# Side-chain replacements in a minibinder against RsfS

A tryptophan on a strand of the ribosomal silencing factor RsfS offers a binder both a broad aromatic face and a hydrogen-bond donor. It belongs to the site covered here by a helical minibinder of 72 residues. All structures and effects on binding described below are computed predictions, and none has been measured.

Target sequence: MTNINQPAKQQFEHAFSGDSPDSKQIVELVTEALASKKGKDITVLDVSELTTLTDYFVVCHGTSDVQIKALADAVEEDLREKSGERVWKKEGLQGRAWVILDFVNIVVHIMSKEKREYYGIERMWNDAKVTHIAEEETE

Starting binder sequence: NNELERRADAIVDALAIAAYYVRLAIGIDPAALEKYRSQIRRTLREFDELAKVYSGISEEDRRLVRRFRRLV

A model of the two together, with the target as the first chain:
Amino acid sequence: MTNINQPAKQQFEHAFSGDSPDSKQIVELVTEALASKKGKDITVLDVSELTTLTDYFVVCHGTSDVQIKALADAVEEDLREKSGERVWKKEGLQGRAWVILDFVNIVVHIMSKEKREYYGIERMWNDAKVTHIAEEETE
Amino acid sequence: NNELERRADAIVDALAIAAYYVRLAIGIDPAALEKYRSQIRRTLREFDELAKVYSGISEEDRRLVRRFRRLV
């Protein structure tokens, strides 16, 4: 079942379009949260000049269903606590190892490496400005 | 057959993700809408080819794919 409410999403985008003072700060909080749970290949796609759906995609993968949930929980919790941002929409099927966290101007994708490679969001948006977050060597 | 099952899961999940964006793009961004509809069409062709050789696709997934087909 779809949980998308287009009119409300559109209203949020218009209210914050182009002038959100915190979009880059929010992206940094997202990438820090993903890194804190050892998210793999954390990648930011700036699509603000390509589409009105959002300004940024943030993509990473995890190595297990448990880690993917931990990554998603960290993003949601850290953004709520550190910026007051709350997720507009959360998508993902139970047991399917993928999550979408939609913060209106930023959409976060967390999935298994196999599903990330198959879905190919980076190939779909190959004209985006790309930033790869350097992985720290941690155990 | 774990490889075919994993491929089926990846296909269905890719359809679900693209469907999310189709619903989001309707009335907002026609170019993005067509981009995601094209992705659904390509992915449906992959599903149809897999279904010819792999009978283990669940009825739940087959039902989901039927719903996704309506978006294109």
């Amino acid at each position: 079942m779809t949980n998308i409410n287009q009119p409300a999403k559109q209203q949020f985008e218009h209210a914050f379009s182009g002038d959100s003072p915190d979009s880059k700060q929010i992206v940094e909080l997202v990438t820090e949260a993903l890194a804190s749970k050892k998210g793999k290949d954390i990648t930011v796609l700036d699509v603000s000049e390509l589409t009105t759906l959002t300004d940024y995609f943030v993509v990473c993968h995890g190595t297990s269903d448990v880690q993917i949930k931990a990554l998603a929980d960290a993003v949601e919790e850290d953004l709520r606590e550190k910026s007051g941002e709350r997720v507009w929409k959360k998508e993902g099927l139970q047991g399917r190892a993928w999550v979408i966290l939609d913060f209106v101007n930023i959409v976060v994708h967390i999935m298994s490496k196999e599903k990330r490679e198959y879905y190919g969001i980076e190939r779909m948006w190959n004209d985006a400005k790309v930033t790869h977050i350097a992985e720290e060597e941690t155990e | 057959n774990n490889e075919l099952e994993r491929r089926a899961d990846a296909i269905v999940d890719a359809l679900a993700i693209a469907a999310y964006y189709v619903r989001l793009a309707i009335g907002i961004d026609p170019a993005a809408l067509e981009k995601y509809r094209s992705q659904i069409r390509r992915t449906l062709r992959e599903f149809d080819e897999l279904a010819k050789v792999y009978s283990g696709i669940s009825e739940e997934d087959r039902r989901l794919v039927r719903r996704f087909r309506r978006l294109v």

Each variant makes one replacement in the parent, the best design up to that point, and is compared with it.

## 1. L24->K

The L24->K variant scores far above the starting design and becomes the parent. In binder helix 1, leucine rests against target L53. Lysine keeps that contact while adding a hydrogen bond to the L53 backbone and a salt bridge with target D102. Its hydrocarbon stem and charged tip appear to suit a spot where nonpolar and acidic groups meet.

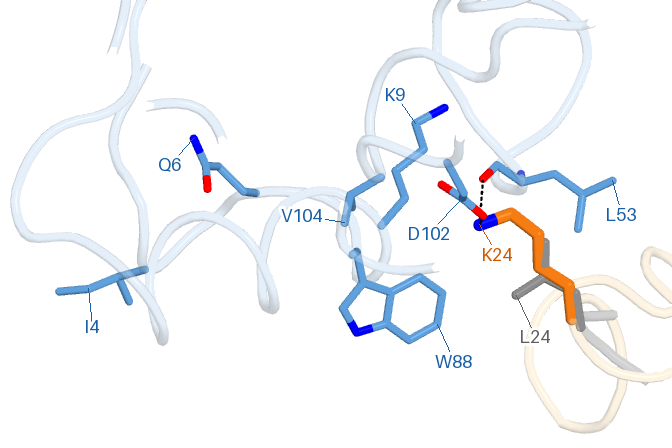
L24->K near target L53 and D102, with the old side chain gray, the new one orange and target residues blue. These views use one predicted model apiece and draw its polar contacts as dashes; some don't hold up in repeat predictions, and the text doesn't count them.

## 2. I11->L

With I11->L, the design ranks worse, and the parent stands. Isoleucine in helix 1 lies against target Y118, which leucine only grazes. Binder E46 also loses its hydrogen bond and packing with Y118, suggesting that side-chain shape here affects the wider fit around the ring.

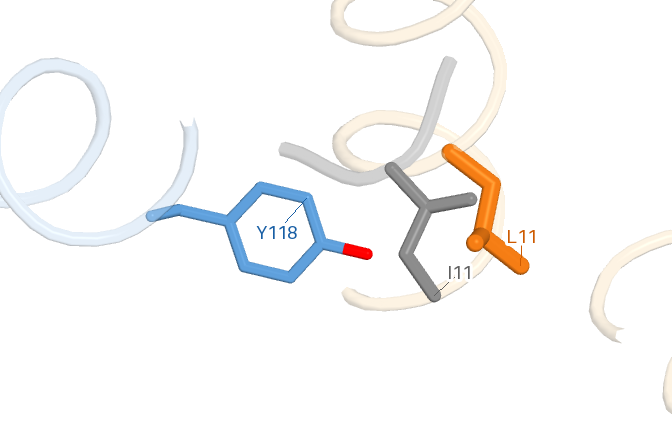
I11->L beside target Y118.

## 3. I28->Q

I28->Q is predicted to be tolerated, with about the same rank, and is not kept. The isoleucine, in a binder loop, makes only marginal contact with target T52. Glutamine brings backbone-mediated hydrogen bonds with that residue, but these may merely replace bonds to water.

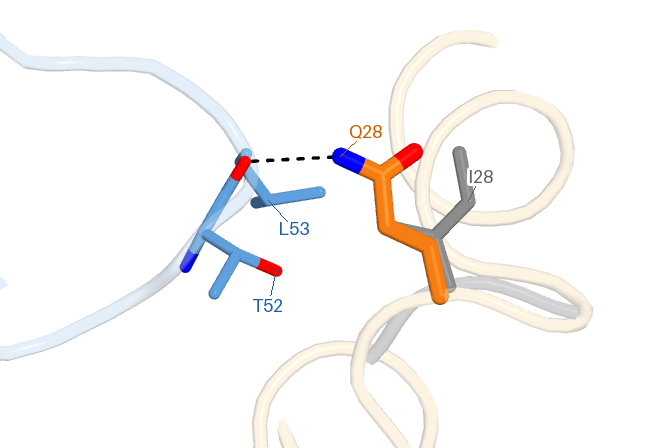
I28->Q with target T52 and L53.

## 4. Q39->Y

The Q39->Y replacement ranks better and is carried forward. Glutamine in helix 2 hydrogen-bonds to the backbone of target Y119 and contacts target M124. Tyrosine preserves these interactions and also settles against Y119, as does binder A14. The ring probably helps by adding buried surface while retaining a polar anchor.

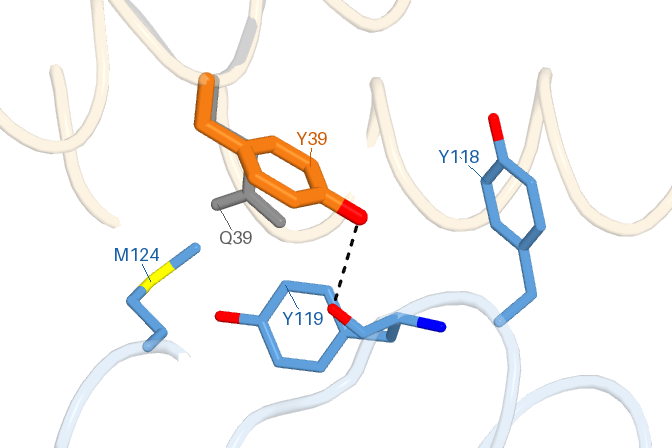
Q39->Y among target Y118, Y119 and M124.

## 5. R7->Y

R7->Y scores about level with the parent, so arginine stays. This helix 1 position trades a glancing contact with target E114 for packing against target Y118. An extra aromatic contact here brings no evident advantage.

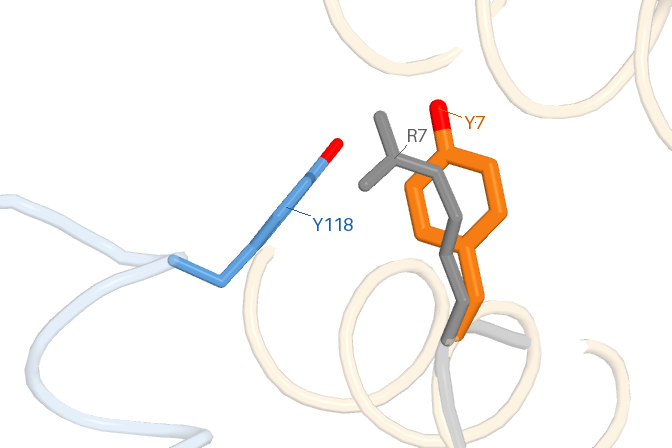
R7->Y next to target Y118.

## 6. I17->W

I17->W is predicted to be severely damaging and is dropped. Isoleucine in helix 1 sits among target W98, I100 and Y119. Tryptophan gives up W98, reaches target I121 and H109, and hydrogen-bonds to the histidine. Along the same helix, binder R6 and I11 lose packing with target E114 and Y118, respectively, and binder D13 loses its hydrogen bond to W98. The bulky indole may unseat the helix.

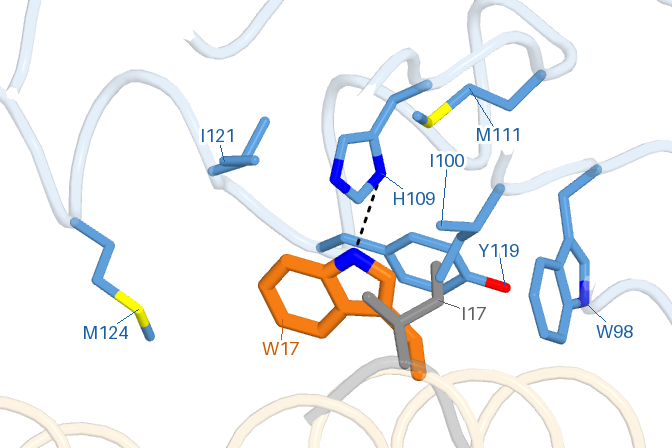
I17->W amid target W98, I100, H109, Y119 and I121.

## 7. D13->S

D13->S is predicted to be advantageous, and this variant becomes the parent. Aspartate in helix 1 forms salt bridges with target R96 and K115 and a hydrogen bond to target W98. Serine lies against W98 and K115 and hydrogen-bonds to each, while binder D9 gains a salt bridge with K115. A neutral residue may be easier to bury beside the tryptophan, leaving D9 to pair with the positive charge.

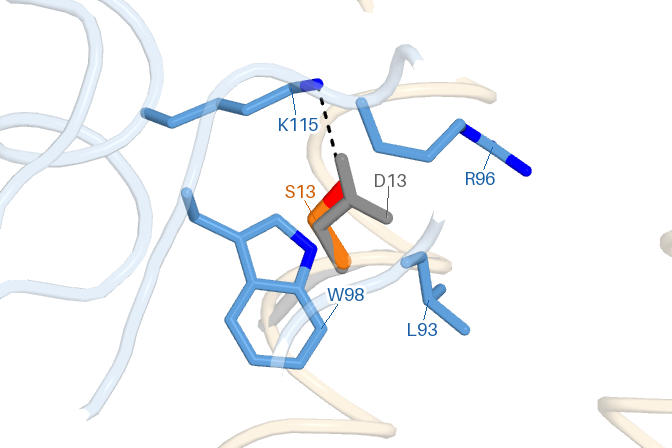
D13->S with target R96, W98 and K115.

## 8. Y36->W

The Y36->W variant scores far below the parent and is set aside. Tyrosine in helix 2 fits against target L53, M124 and W125 and hydrogen-bonds to W125. Tryptophan keeps only M124 of these and meets target Y119, which loses its contact with binder A14. The larger ring seems unable to reproduce the fit of the phenol.

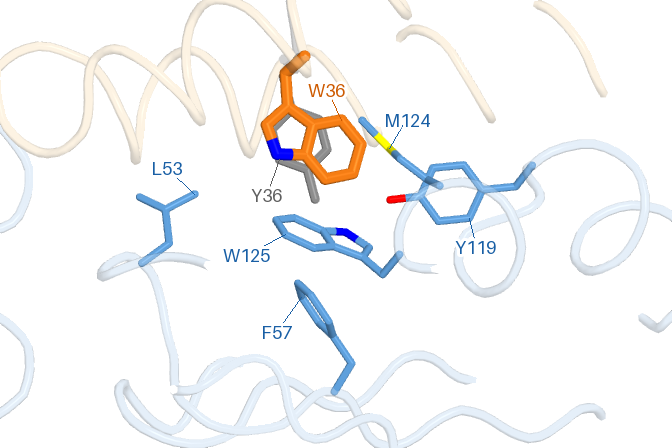
Y36->W among target L53, Y119, M124 and W125.

## 9. K35->Y

K35->Y ranks worse, so lysine remains. From helix 2, lysine runs along target M124 and W125 and donates a hydrogen bond to the M124 backbone. Tyrosine retains only the M124 packing. Neighboring binder Y36 also loses its packing with target L53 and M124 and its hydrogen bond to W125. New contacts between binder I28 and target T52 apparently fail to compensate.

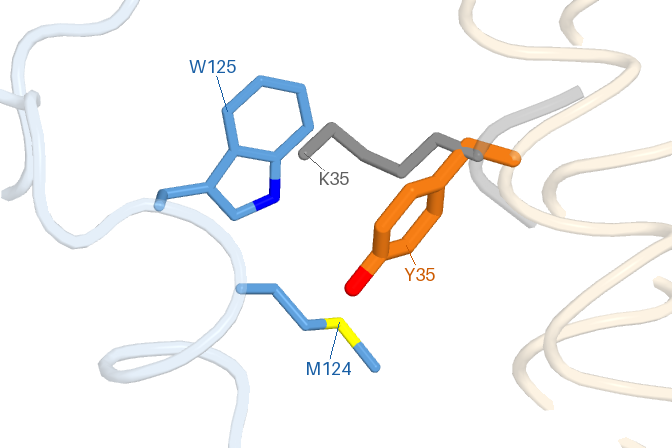
K35->Y beside target M124 and W125.

## 10. D9->Y

With D9->Y, the design ranks far worse, and the parent is retained. Aspartate in helix 1 forms salt bridges with target R96 and K115, whereas tyrosine simply leans on R96. Binder S13 also loses its hydrogen bond to K115. The negative charge probably holds this polar network together.

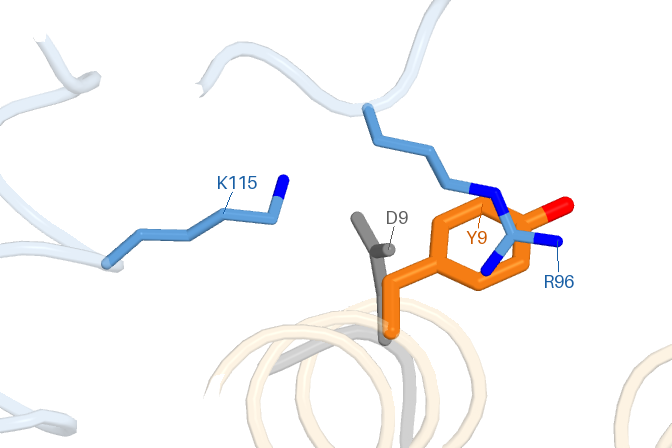
D9->Y near target R96 and K115.

## 11. Y36->L

Y36->L is predicted to be highly damaging and is not adopted. Leucine only brushes target M124, giving up the tyrosine's close fit with target L53, M124 and W125 and its hydrogen bond to W125. Together with Y36->W, this suggests that hydrophobicity is insufficient without the tyrosine's shape or hydroxyl.

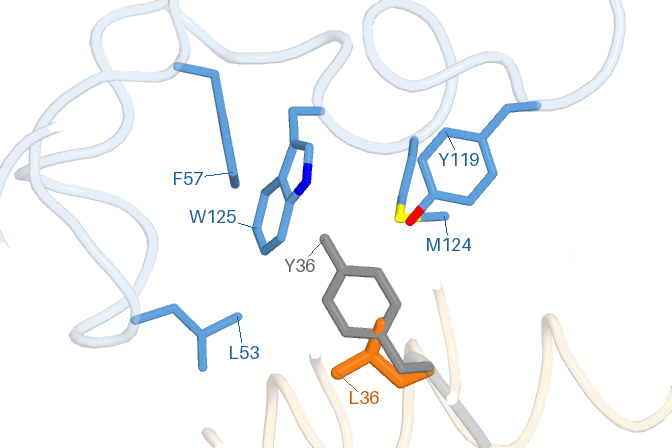
Y36->L with target L53, M124 and W125.

## 12. T43->E

The T43->E variant ranks about the same as the parent and is not kept. Threonine in helix 2 already contacts target Y118, and glutamate adds a hydrogen bond to it. However, binder E46 loses its own bond to Y118, and binder R6 and A14 lose packing with target E114 and Y119, respectively. The gains and losses plausibly cancel.

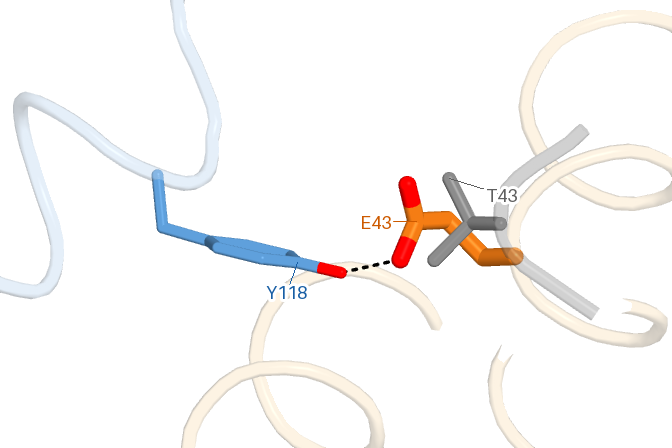
T43->E beside target Y118.

## 13. A18->I

A18->I scores far below the parent, and alanine stays. Either residue at this helix 1 position scarcely reaches target Y119, although the replacement costs binder A14 its packing with that ring. The contacts do not explain so large a drop; crowding within the binder is one possibility.

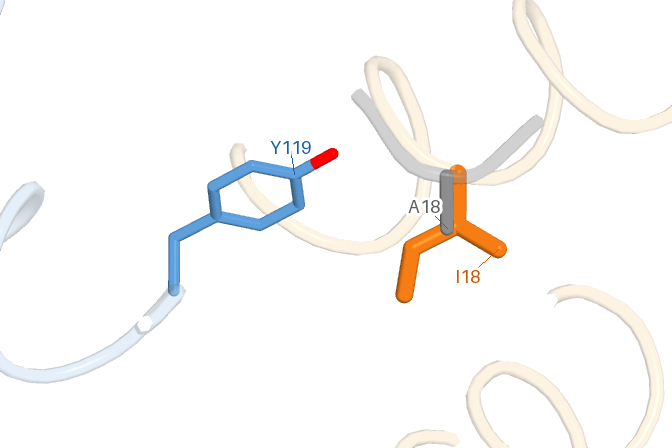
A18->I near target Y119.

## 14. Y21->D

The Y21->D replacement ranks far worse and is discarded. Tyrosine in helix 1 lies against target F57 and H109 and hydrogen-bonds to H109. The aspartate variant cannot be placed reliably on the target, so its contacts are unknown. A short, charged side chain is probably a poor substitute on this aromatic surface.

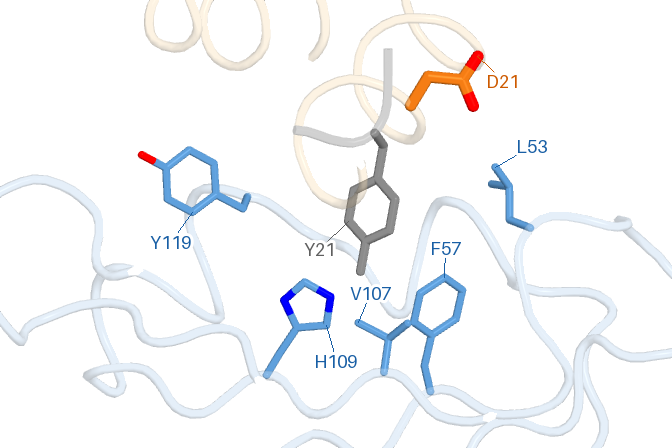
Y21->D with target F57, V107 and H109.

## 15. A14->V

A14->V is predicted to be damaging, leaving the parent unchanged. Alanine in helix 1 nestles against target Y118 and Y119, and valine also reaches target W98. Binder V12, I17 and Y36 gain interactions with target R96, L93 and Y119, respectively. Yet W98 loses its hydrogen bond with binder S13 and its packing with binder A16, suggesting that the added bulk disturbs a close fit.

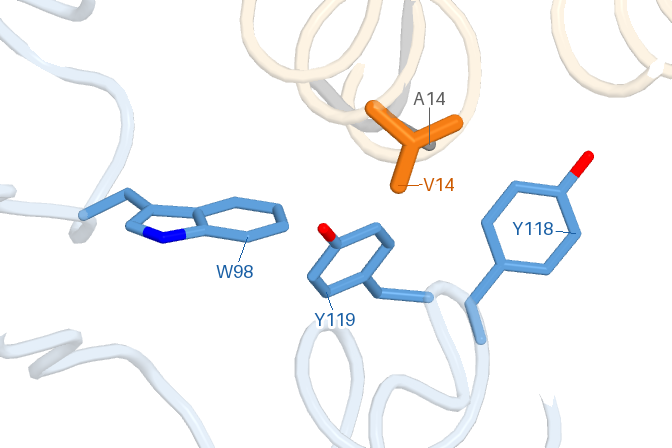
A14->V among target W98, Y118 and Y119.

## 16. S13->I

S13->I is predicted to be tolerated, scoring about the same, and serine is retained. Isoleucine forfeits the hydrogen bonds to target W98 and K115 but still contacts these residues and extends to target L93 and R96. Packing may substitute for hydrogen bonding here, and the earlier gain over aspartate may owe more to removing a charge than to serine itself.

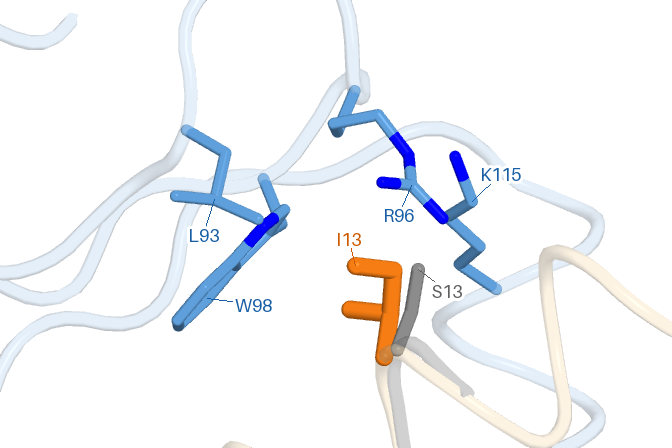
S13->I with target L93, R96, W98 and K115.

## The final design and the preferences of RsfS

The best design combines L24->K, Q39->Y and D13->S. It ranks far better than the starting design, and its interface is predicted with confidence.

Final binder sequence: NNELERRADAIVSALAIAAYYVRKAIGIDPAALEKYRSYIRRTLREFDELAKVYSGISEEDRRLVRRFRRLV

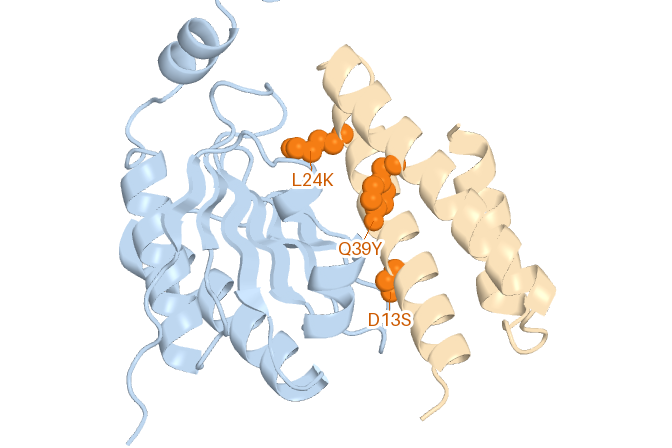
The final complex, with the target pale blue, the binder pale orange and side chains that differ from the start as orange spheres.

The predictions favor a closely fitted hydrophobic center. On binder helix 1, this means isoleucine at 11 against target Y118, isoleucine at 17 against target W98, I100 and Y119, and tyrosine at 21 against target F57 and H109. On helix 2, tyrosines at 36 and 39 combine packing with hydrogen bonds to target W125 and the Y119 backbone, respectively.

Around this center, the favored binder has an acidic residue at 9 for target R96 and K115, a neutral one at 13 beside target W98, lysine at 24 for target L53 and D102, and lysine at 35 for the backbone of target M124. The predictions disfavor added bulk at binder positions 14, 17 and 18, loss of the tyrosines at 21 and 36, and aromatic rings in place of the charges at 9 and 35.